# Antibody variants against a helix-turn-helix regulator

The target was a helix-turn-helix transcriptional regulator from Lachnospiraceae.

Target sequence: MCKGVKNKIISELDVFRALVEARISQNLTQKELAARTGIDQADISKLENGTRNPSLNLLKRLADGMGMVLRIEFVPKRK

Starting antibody Fv, numbered sequentially along each chain: VH: QVQLQESGPGLVKPSETLSLTCTVSGFSVSSADLHWVRQAPGKGLEWLGVITREGSTEYNTPFTSRLTISVDTSKNQFSLKLSSVTAADTAVYYCARELGGALDHWGQGTLVTVSS VL: EIVLTQSPDFQSVTPKEKVTITCRASQSIFFMLHWYQQKPDQSPKLLIKWAKKLESGIPSRFSGSGSGTDFTLTINSLEAEDAATYYCQQDDRDPLTFGQGTKLEIK

Folding the sequences together gives this model.
């Protein structure tokens, strides 16, 4: 099993996990986030389930709806 | 009540700098992303650029060398400067607010004519 | 840059008819599409954000649908005051871009 494949999968899950965790940290349901942003709840569910890679602008708009700021870091891998 | 109002000279000579100010009320310039959009007579809408609430700017590609957007929080205003103008820059200029997506409030627009 | 292509460019319509205007994106923009109405000599007014959400104060005869690349603005039972130019706009990718506009006239 290639380590690169495992790392890639974990990174993609981390983005969607971070999105869900951010919403929950603000005590918001998907329905409440939908109401704040005007984004359809079904579309929020699709994003959180990882059906498509979100753009930076989409992530920024979701962060706005949560009352949060999007910050992105690159962290060195461990050997 | 959220309001935006453009102001500045309506006539600018070629090669000079077009300078506009948007005065904002009902919200703080530091709480929203602030856009400039223009519309040449009889034409469609053209996005010029944005200054974000964090102070970052992004300009549409044709304008990257000529456009400056800035904010003055003490006056609750933001500004556009477009250098080296030509007749092609004749347009109605709008300021607009973005809060959580889409341009939800627009100024009334101001016509700027570039003519000798 | 994302190109938004509206169809039709122009339409002459009888009052009370249903009108559809389409907007096609050159690549997927998810649901990051908004619709504006511009009446003559006025600034644009936001009608619909996120493809589907009707703005407060906009009559319910307006609706939006679509995702990905194909989007539709629908006016059910057109009224005379709806004579205007309609623009779609995306903010999924910088630079923000507008469609070329669709002008509606009332017969």
């Amino acid at each position: 099993m290639c380590k690169g494949v495992k790392n890639k999968i974990i990174s993609e899950l981390d983005v969607f996990r971070a999105l869900v965790e951010a919403r929950i940290s603000q005590n918001l349901t998907q329905k409440e986030l939908a109401a704040r942003t005007g984004i359809d709840q079904a579309d929020i569910s699709k994003l959180e389930n990882g059906t498509r890679n979100p753009s930076l602008n989409l992530l920024k708009r979701l962060a706005d709806g949560m009352g949060m700021v999007l910050r992105i870091e690159f962290v060195p891998k461990r050997k | 009540q959220v309001q935006l109002q453009e102001s500045g000279p309506g006539l600018v000579k070629p090669s000079e700098t077009l300078s506009l100010t948007c005065t904002v009320s009902g919200f703080s310039v530091s709480s929203a992303d602030l856009h400039w959009v223009r519309q040449a007579p009889g034409k469609g809408l053209e996005w010029l650029g944005v200054i974000t609430r964090e102070g970052s700017t992004e300009y549409n590609t044709p304008f990257t060398s000529r456009l400056t957007i800035s904010v003055d929080t003490s006056k609750n205003q933001f500004s556009l400067k477009l250098s080296s103008v030509t007749a092609a820059d004749t347009a109605v200029y709008y300021c607009a607010r973005e809060l959580g997506g889409a341009l939800d409030h627009w100024g009334q627009g101001t016509l700027v004519t570039v003519s000798s | 840059e994302i190109v938004l292509t509206q169809s039709p460019d122009f339409q002459s319509v009888t009052p009370k008819e249903k009108v559809t205007i389409t907007c096609r994106a050159s690549q997927s923009i998810f649901f990051m599409l908004h619709w504006y109405q511009q009446k003559p000599d006025q600034s644009p007014k936001l009608l619909i954000k996120w493809a589907k959400k009707l703005e407060s104060g906009i009559p319910s005869r307006f609706s939006g649908s679509g995702s990905g690349t194909d989007f539709t603005l629908t006016i059910n039972s057109l009224e005379a005051e709806d004579a205007a130019t309609y623009y779609c706009q995306q903010d999924d990718r910088d630079p923000l871009t507008f469609g070329q506009g669709t002008k509606l006239e009332i017969k």

All structures and binding effects described here were predicted by computation, and none was measured in an experiment.

## Light CDR3 and CDR1

Round 1 introduced light Arg93Asn, and the predicted effect was negative. The arginine, in light CDR3, had only grazed target Asn57, and the asparagine variant could not be placed on the target with confidence. So marginal a contact did not explain the loss. The starting design remained the current lead.

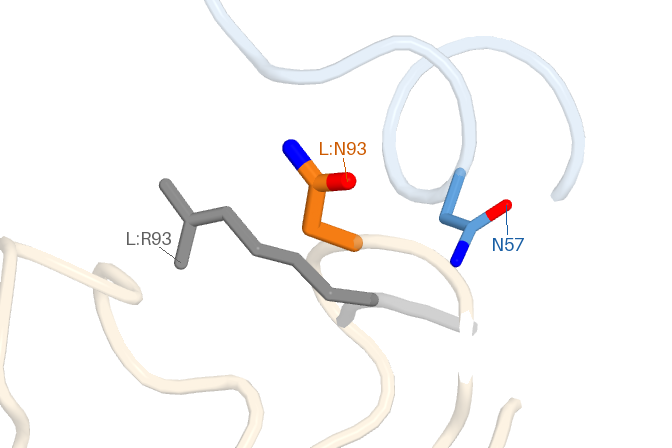
Light Arg93Asn near target Asn57, with the old side chain in gray, the new one in orange and the target in blue. Only one of the repeated predictions is pictured each time, with dashes for its possible hydrogen bonds; the discussion ignores those that don't recur across predictions.

Round 2 tried light Phe30Tyr/Met32Phe, also with a negative predicted effect. In light CDR1, Phe30 had rested against target Leu47, Arg52 and Leu58, and light Met32 against target Asn57 and Leu58. The variant had no reliable binding geometry. An added hydroxyl or a rigid ring in place of flexible methionine may have fitted this largely nonpolar surface poorly, but neither substitution was tested alone.

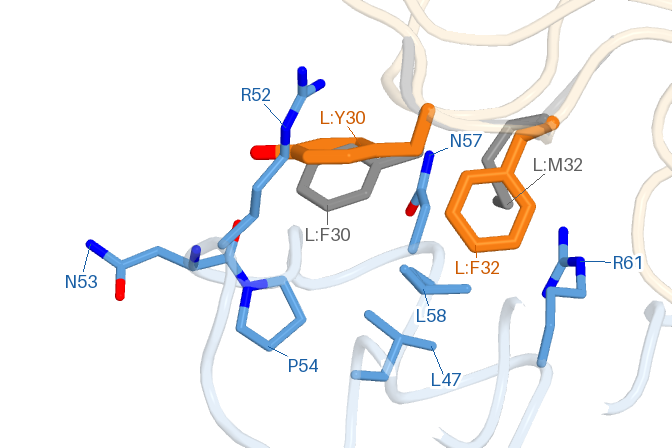
Light Phe30Tyr/Met32Phe laid onto the earlier design's pose, near target Leu47, Arg52, Asn57 and Leu58.

## Heavy CDR2 and light CDR3

The predicted effect of heavy Arg53Lys, in round 3, was negative. This CDR2 arginine had no persistent target contact in the starting design, and the lysine variant yielded no trustworthy model of the complex. The charge was conserved, and the contacts at this stage offered no explanation.

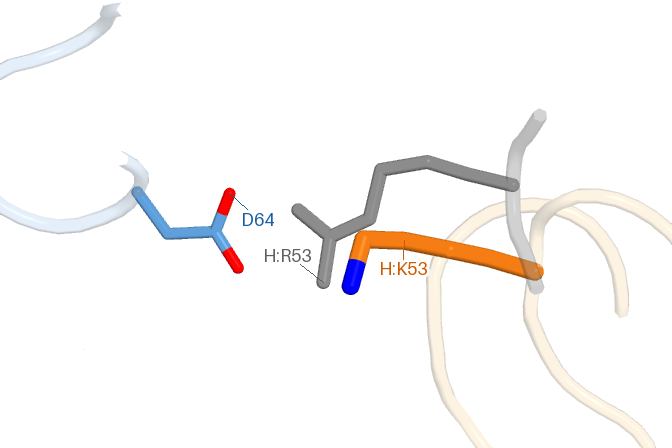
Heavy Arg53Lys shown with target Asp64.

In round 4, light Asp94Asn had a positive predicted effect. The CDR3 aspartate had scarcely reached target Asn57, whereas asparagine formed a hydrogen bond with it. The two side chains are similar in size, but an amide can donate hydrogen bonds as well as accept them, which probably made it the better partner. This variant became the current lead.

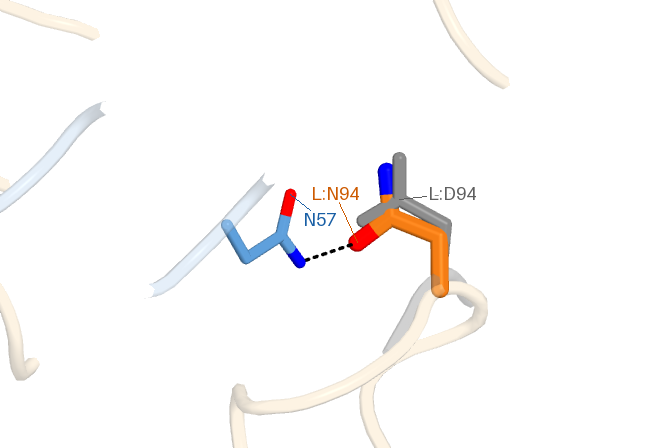
Light Asp94Asn beside target Asn57.

## The light-chain aromatics and the heavy loops

Round 5 combined heavy Arg53Tyr/light Trp50Asn, and the predicted effect was negative. In the current lead, heavy Arg53 now formed a salt bridge with target Asp64; tyrosine made no lasting contact. Light Trp50, in CDR2, had hydrogen-bonded to the backbone of target Thr37 and lain against Gly38, Ile39 and Arg61. Asparagine still touched target Gly38 and Ile39, with hydrogen bonds to the Gly38 backbone and to Arg61.

Target Arg61 also gained a hydrogen bond with the heavy Gly100 backbone and contact with light Met32, but lost its salt bridge to heavy Glu98. Packing disappeared between light Phe30 and target Pro54, and between light Lys52 and target Asp40. The new contacts apparently did not make up for the lost ones, though neither substitution could be blamed alone.

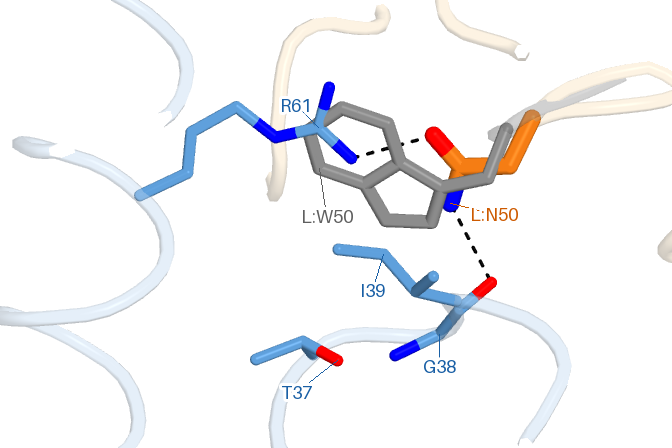
Light Trp50Asn among target Thr37, Gly38, Ile39 and Arg61.

Light Phe31Leu followed in round 6, with a strongly negative predicted effect. The CDR1 phenylalanine had been seated against target Ile39, Asp43 and Leu58, and with leucine the placement of the antibody became uncertain. Since leucine is also hydrophobic, the size and flat shape of the ring seemed to matter here.

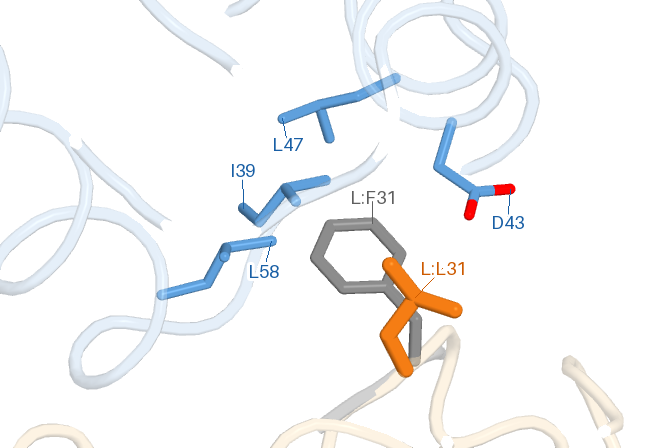
Light Phe31Leu with target Ile39, Asp43, Leu47 and Leu58.

For heavy Arg53Ser, in round 7, the predicted effect was large and negative. Arginine had paired with target Asp64, while the serine variant gave no dependable complex. A short, neutral side chain presumably lacked both the reach and the charge for that salt bridge.

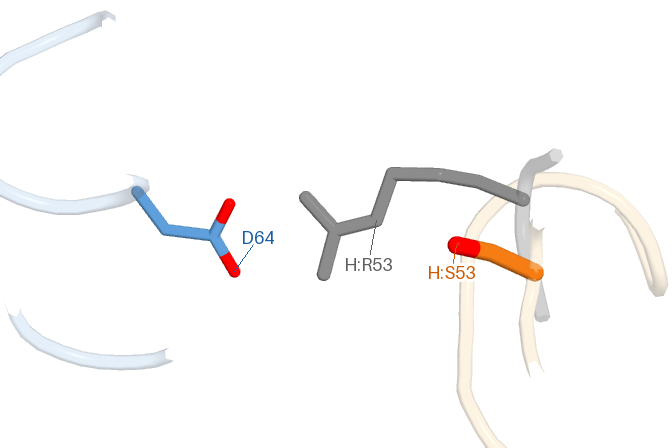
Heavy Arg53Ser shown with target Asp64.

Round 8 tested heavy Leu99Tyr, whose predicted effect was sharply negative. This CDR3 leucine had no consistent contact with the target, yet the tyrosine variant could not be positioned reliably. Direct contacts did not account for the result; the larger ring may have disturbed the loop that also carried heavy Glu98.

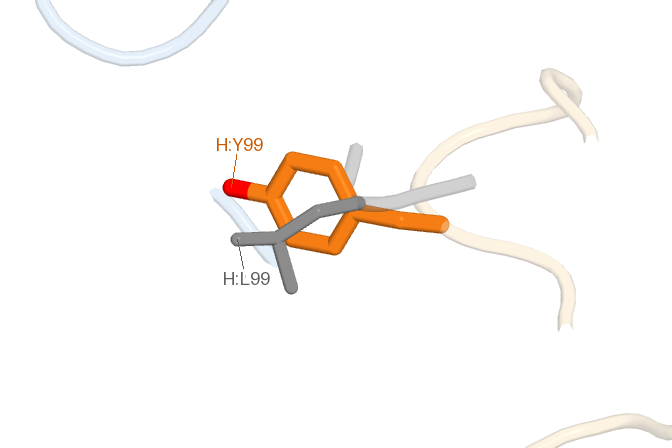
Heavy Leu99Tyr, with no target residue close enough to be drawn.

Heavy Asp33Glu/light Trp50Tyr, in round 9, had an essentially neutral predicted effect. Heavy Asp33, in CDR1, had brushed target Arg61, and glutamate found no stable partner. Light Tyr50 kept the packing against target Gly38 and Ile39, without tryptophan's Arg61 contact or its hydrogen bond to the Thr37 backbone. A backbone hydrogen bond between light Asp92 and target Asn57 was also lost. Another aromatic ring thus seemed tolerable at light position 50, at least in this pairing. The current lead was unchanged.

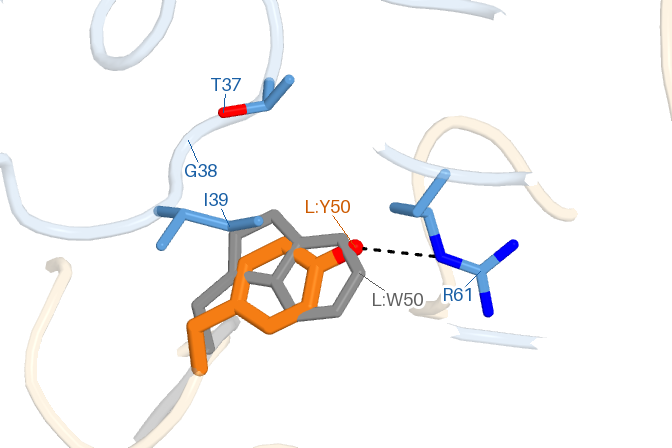
Light Trp50Tyr among target Thr37, Gly38, Ile39 and Arg61.

Round 10 brought heavy Arg53Ile, and the predicted effect was strongly negative. Where arginine had bridged to target Asp64, isoleucine left the binding mode unresolved. A branched hydrocarbon cannot pair with a carboxylate, so the missing salt bridge was again a likely cause.

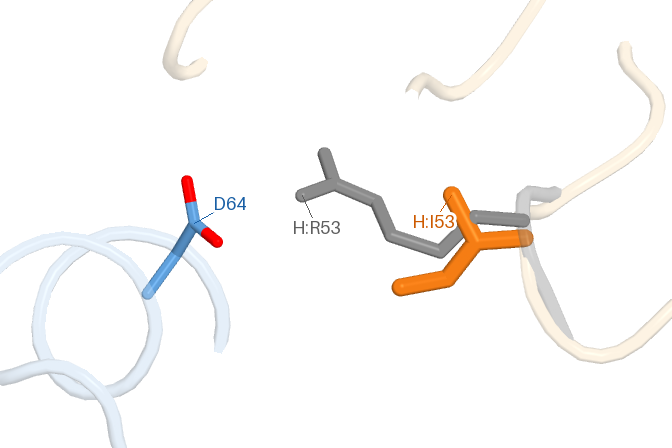
Heavy Arg53Ile laid onto the earlier design's pose, with target Asp64.

## The target helix around Lys60 and the loop at Arg52

In round 11, heavy Asp33Trp/light Arg93Gln produced a large positive predicted effect. Heavy Asp33 had only skimmed target Arg61, but tryptophan lay across Lys60, Arg61 and Asp64 of the target helix and hydrogen-bonded to Asp64. Light Gln93 remained peripheral, adding a faint contact with target Ser55 to the one arginine had made with Asn57.

Nearby, heavy Glu58 gained a salt bridge with target Lys60, and heavy Glu54 settled against target Val69, although close to the like charge of target Asp64. Light Trp50 lost its packing with target Arg61, and light Asp92 its backbone hydrogen bond with target Asn57. An indole can cover the long aliphatic stems of lysine and arginine, which offered a plausible explanation, but neither substitution was isolated and the gain belonged to the pair. Both joined light Asn94 in the current lead.

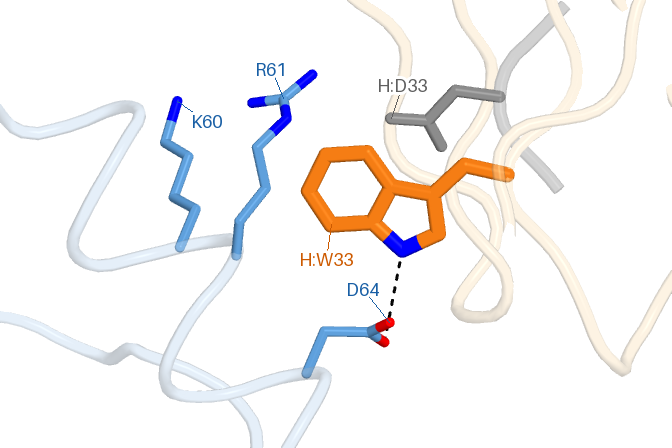
Heavy Asp33Trp beside target Lys60, Arg61 and Asp64.

Round 12 examined light Ser28Trp, and its predicted effect was positive. The CDR1 serine had hydrogen-bonded to target Arg52, in a loop, and tryptophan leaned against that residue instead. Aromatic faces interact favorably with arginine, and this broader contact may have been worth more than the hydrogen bond. Light Trp50 regained contact with target Arg61, while heavy Trp33 lost its packing and hydrogen bond with target Asp64. The substitution was carried forward in the current lead.

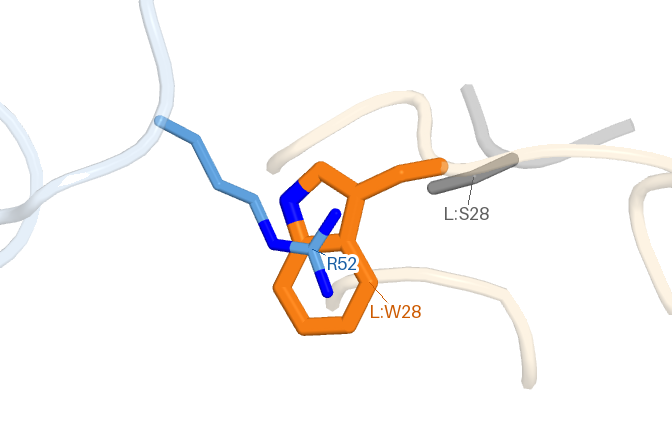
Light Ser28Trp beside target Arg52.

## Charges across the interface

Heavy Arg53Lys returned in round 13, this time with a strongly negative predicted effect. Arginine had held the salt bridge to target Asp64, which lysine hardly reached, and light Trp50 again lost contact with target Arg61. Positive charge alone appeared insufficient. Arginine's length and forked guanidinium group probably mattered, consistent with the poorer results for variants carrying serine, isoleucine or tyrosine.

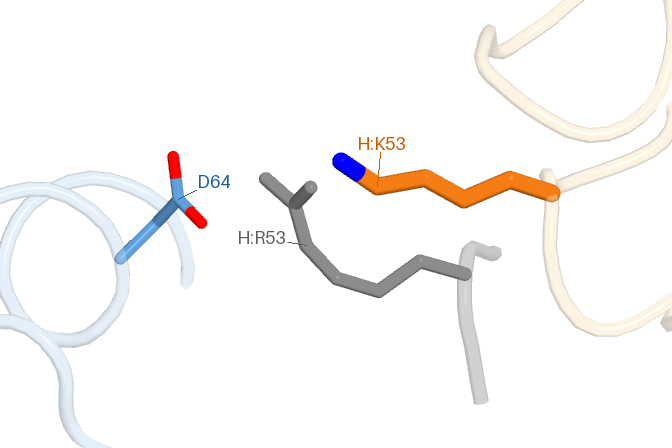
Heavy Arg53Lys near target Asp64.

Round 14 paired light Lys53Glu/Leu96Tyr, and the predicted effect was heavily negative. Light Lys53, in CDR2, had rested against target Gly38, while light Leu96, in CDR3, had made only glancing contact with target Asn57 and Arg61. No convincing arrangement emerged for the variant. Glutamate may have been repelled by target Asp40, or tyrosine may have crowded the interface; the round could not separate these possibilities.

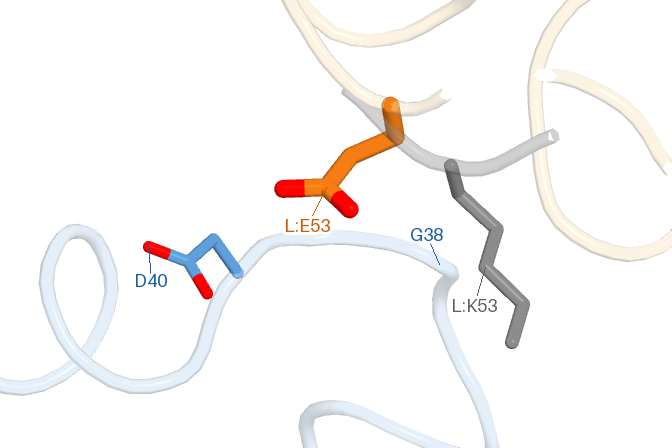
Light Lys53Glu with target Gly38 and Asp40.

With light Asp91Tyr in round 15 came a large negative predicted effect. The CDR3 aspartate had packed against target Arg61 and formed a salt bridge with it, where tyrosine offered a hydrogen bond. The backbone hydrogen bond with target Asn57 survived, and both light Tyr91 and light Met32 gained packing against that residue. However, light Phe31 lost contact with target Leu47, and light Lys52 no longer packed against target Asp40. The added packing seemed a poor exchange for the charge pair and these other contacts.

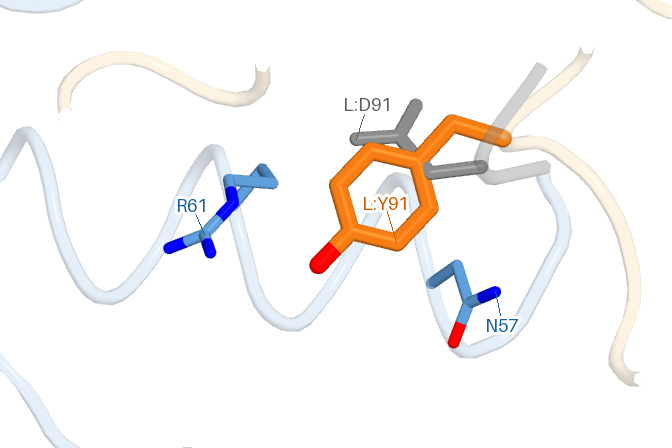
Light Asp91Tyr with target Asn57 and Arg61.

In round 16, light Phe31Asp was strongly negative in its predicted effect. The ring had contacted target Ile39, Asp43, Leu47 and Leu58, and the aspartate variant could not be modelled on the target with any certainty. A carboxylate among hydrophobic side chains and beside another acid was probably unfavorable. Like leucine in round 6, it also lacked the broad ring.

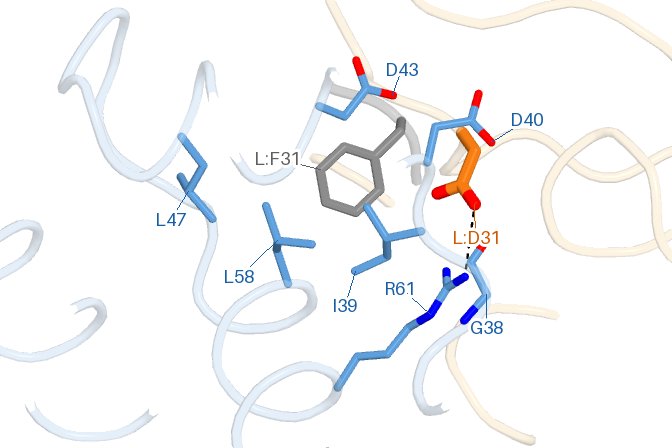
Light Phe31Asp with target residues including Ile39, Asp43, Leu47 and Leu58.

## The whole interface

The best design was the lead from round 12, carrying heavy Asp33Trp and light Ser28Trp/Arg93Gln/Asp94Asn. Relative to the start, their combined predicted effect was strongly positive, and the interface was modelled with confidence.

Final sequence: VH: QVQLQESGPGLVKPSETLSLTCTVSGFSVSSAWLHWVRQAPGKGLEWLGVITREGSTEYNTPFTSRLTISVDTSKNQFSLKLSSVTAADTAVYYCARELGGALDHWGQGTLVTVSS VL: EIVLTQSPDFQSVTPKEKVTITCRASQWIFFMLHWYQQKPDQSPKLLIKWAKKLESGIPSRFSGSGSGTDFTLTINSLEAEDAATYYCQQDDQNPLTFGQGTKLEIK

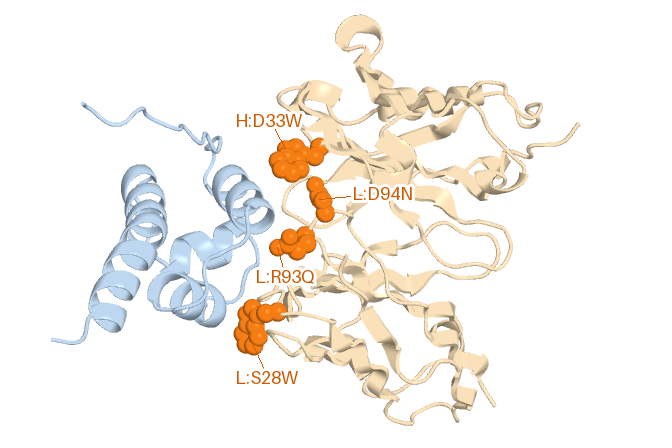
The final complex, with the target in pale blue, the antibody in pale orange and side chains that differ from the start as orange spheres.

The predictions favored aromatic side chains over much of this site. Light Phe30 and Phe31 together covered target Ile39, Leu47 and Leu58, with light Met32 alongside, and light Trp50 lay over target Gly38 and Ile39. Light Trp28 met target Arg52, and heavy Trp33, introduced with light Gln93, met target Lys60 and Arg61.

The preferred design also matched the target's charges: heavy Arg53 with target Asp64, light Lys52 with target Asp40 and Asp43, heavy Glu58 with target Lys60, and light Asp91 and heavy Glu98 with target Arg61. Small polar residues, light Asp92 and Asn94, supplied hydrogen bonds to target Ser55 and Asn57, respectively.

The predictions disfavored replacing heavy Arg53, even with lysine, shrinking or charging light Phe31, placing tyrosine at light 91 or heavy 99, and placing asparagine at light 93. Light Phe30Tyr/Met32Phe, light Lys53Glu/Leu96Tyr and heavy Arg53Tyr/light Trp50Asn were disfavored as pairs.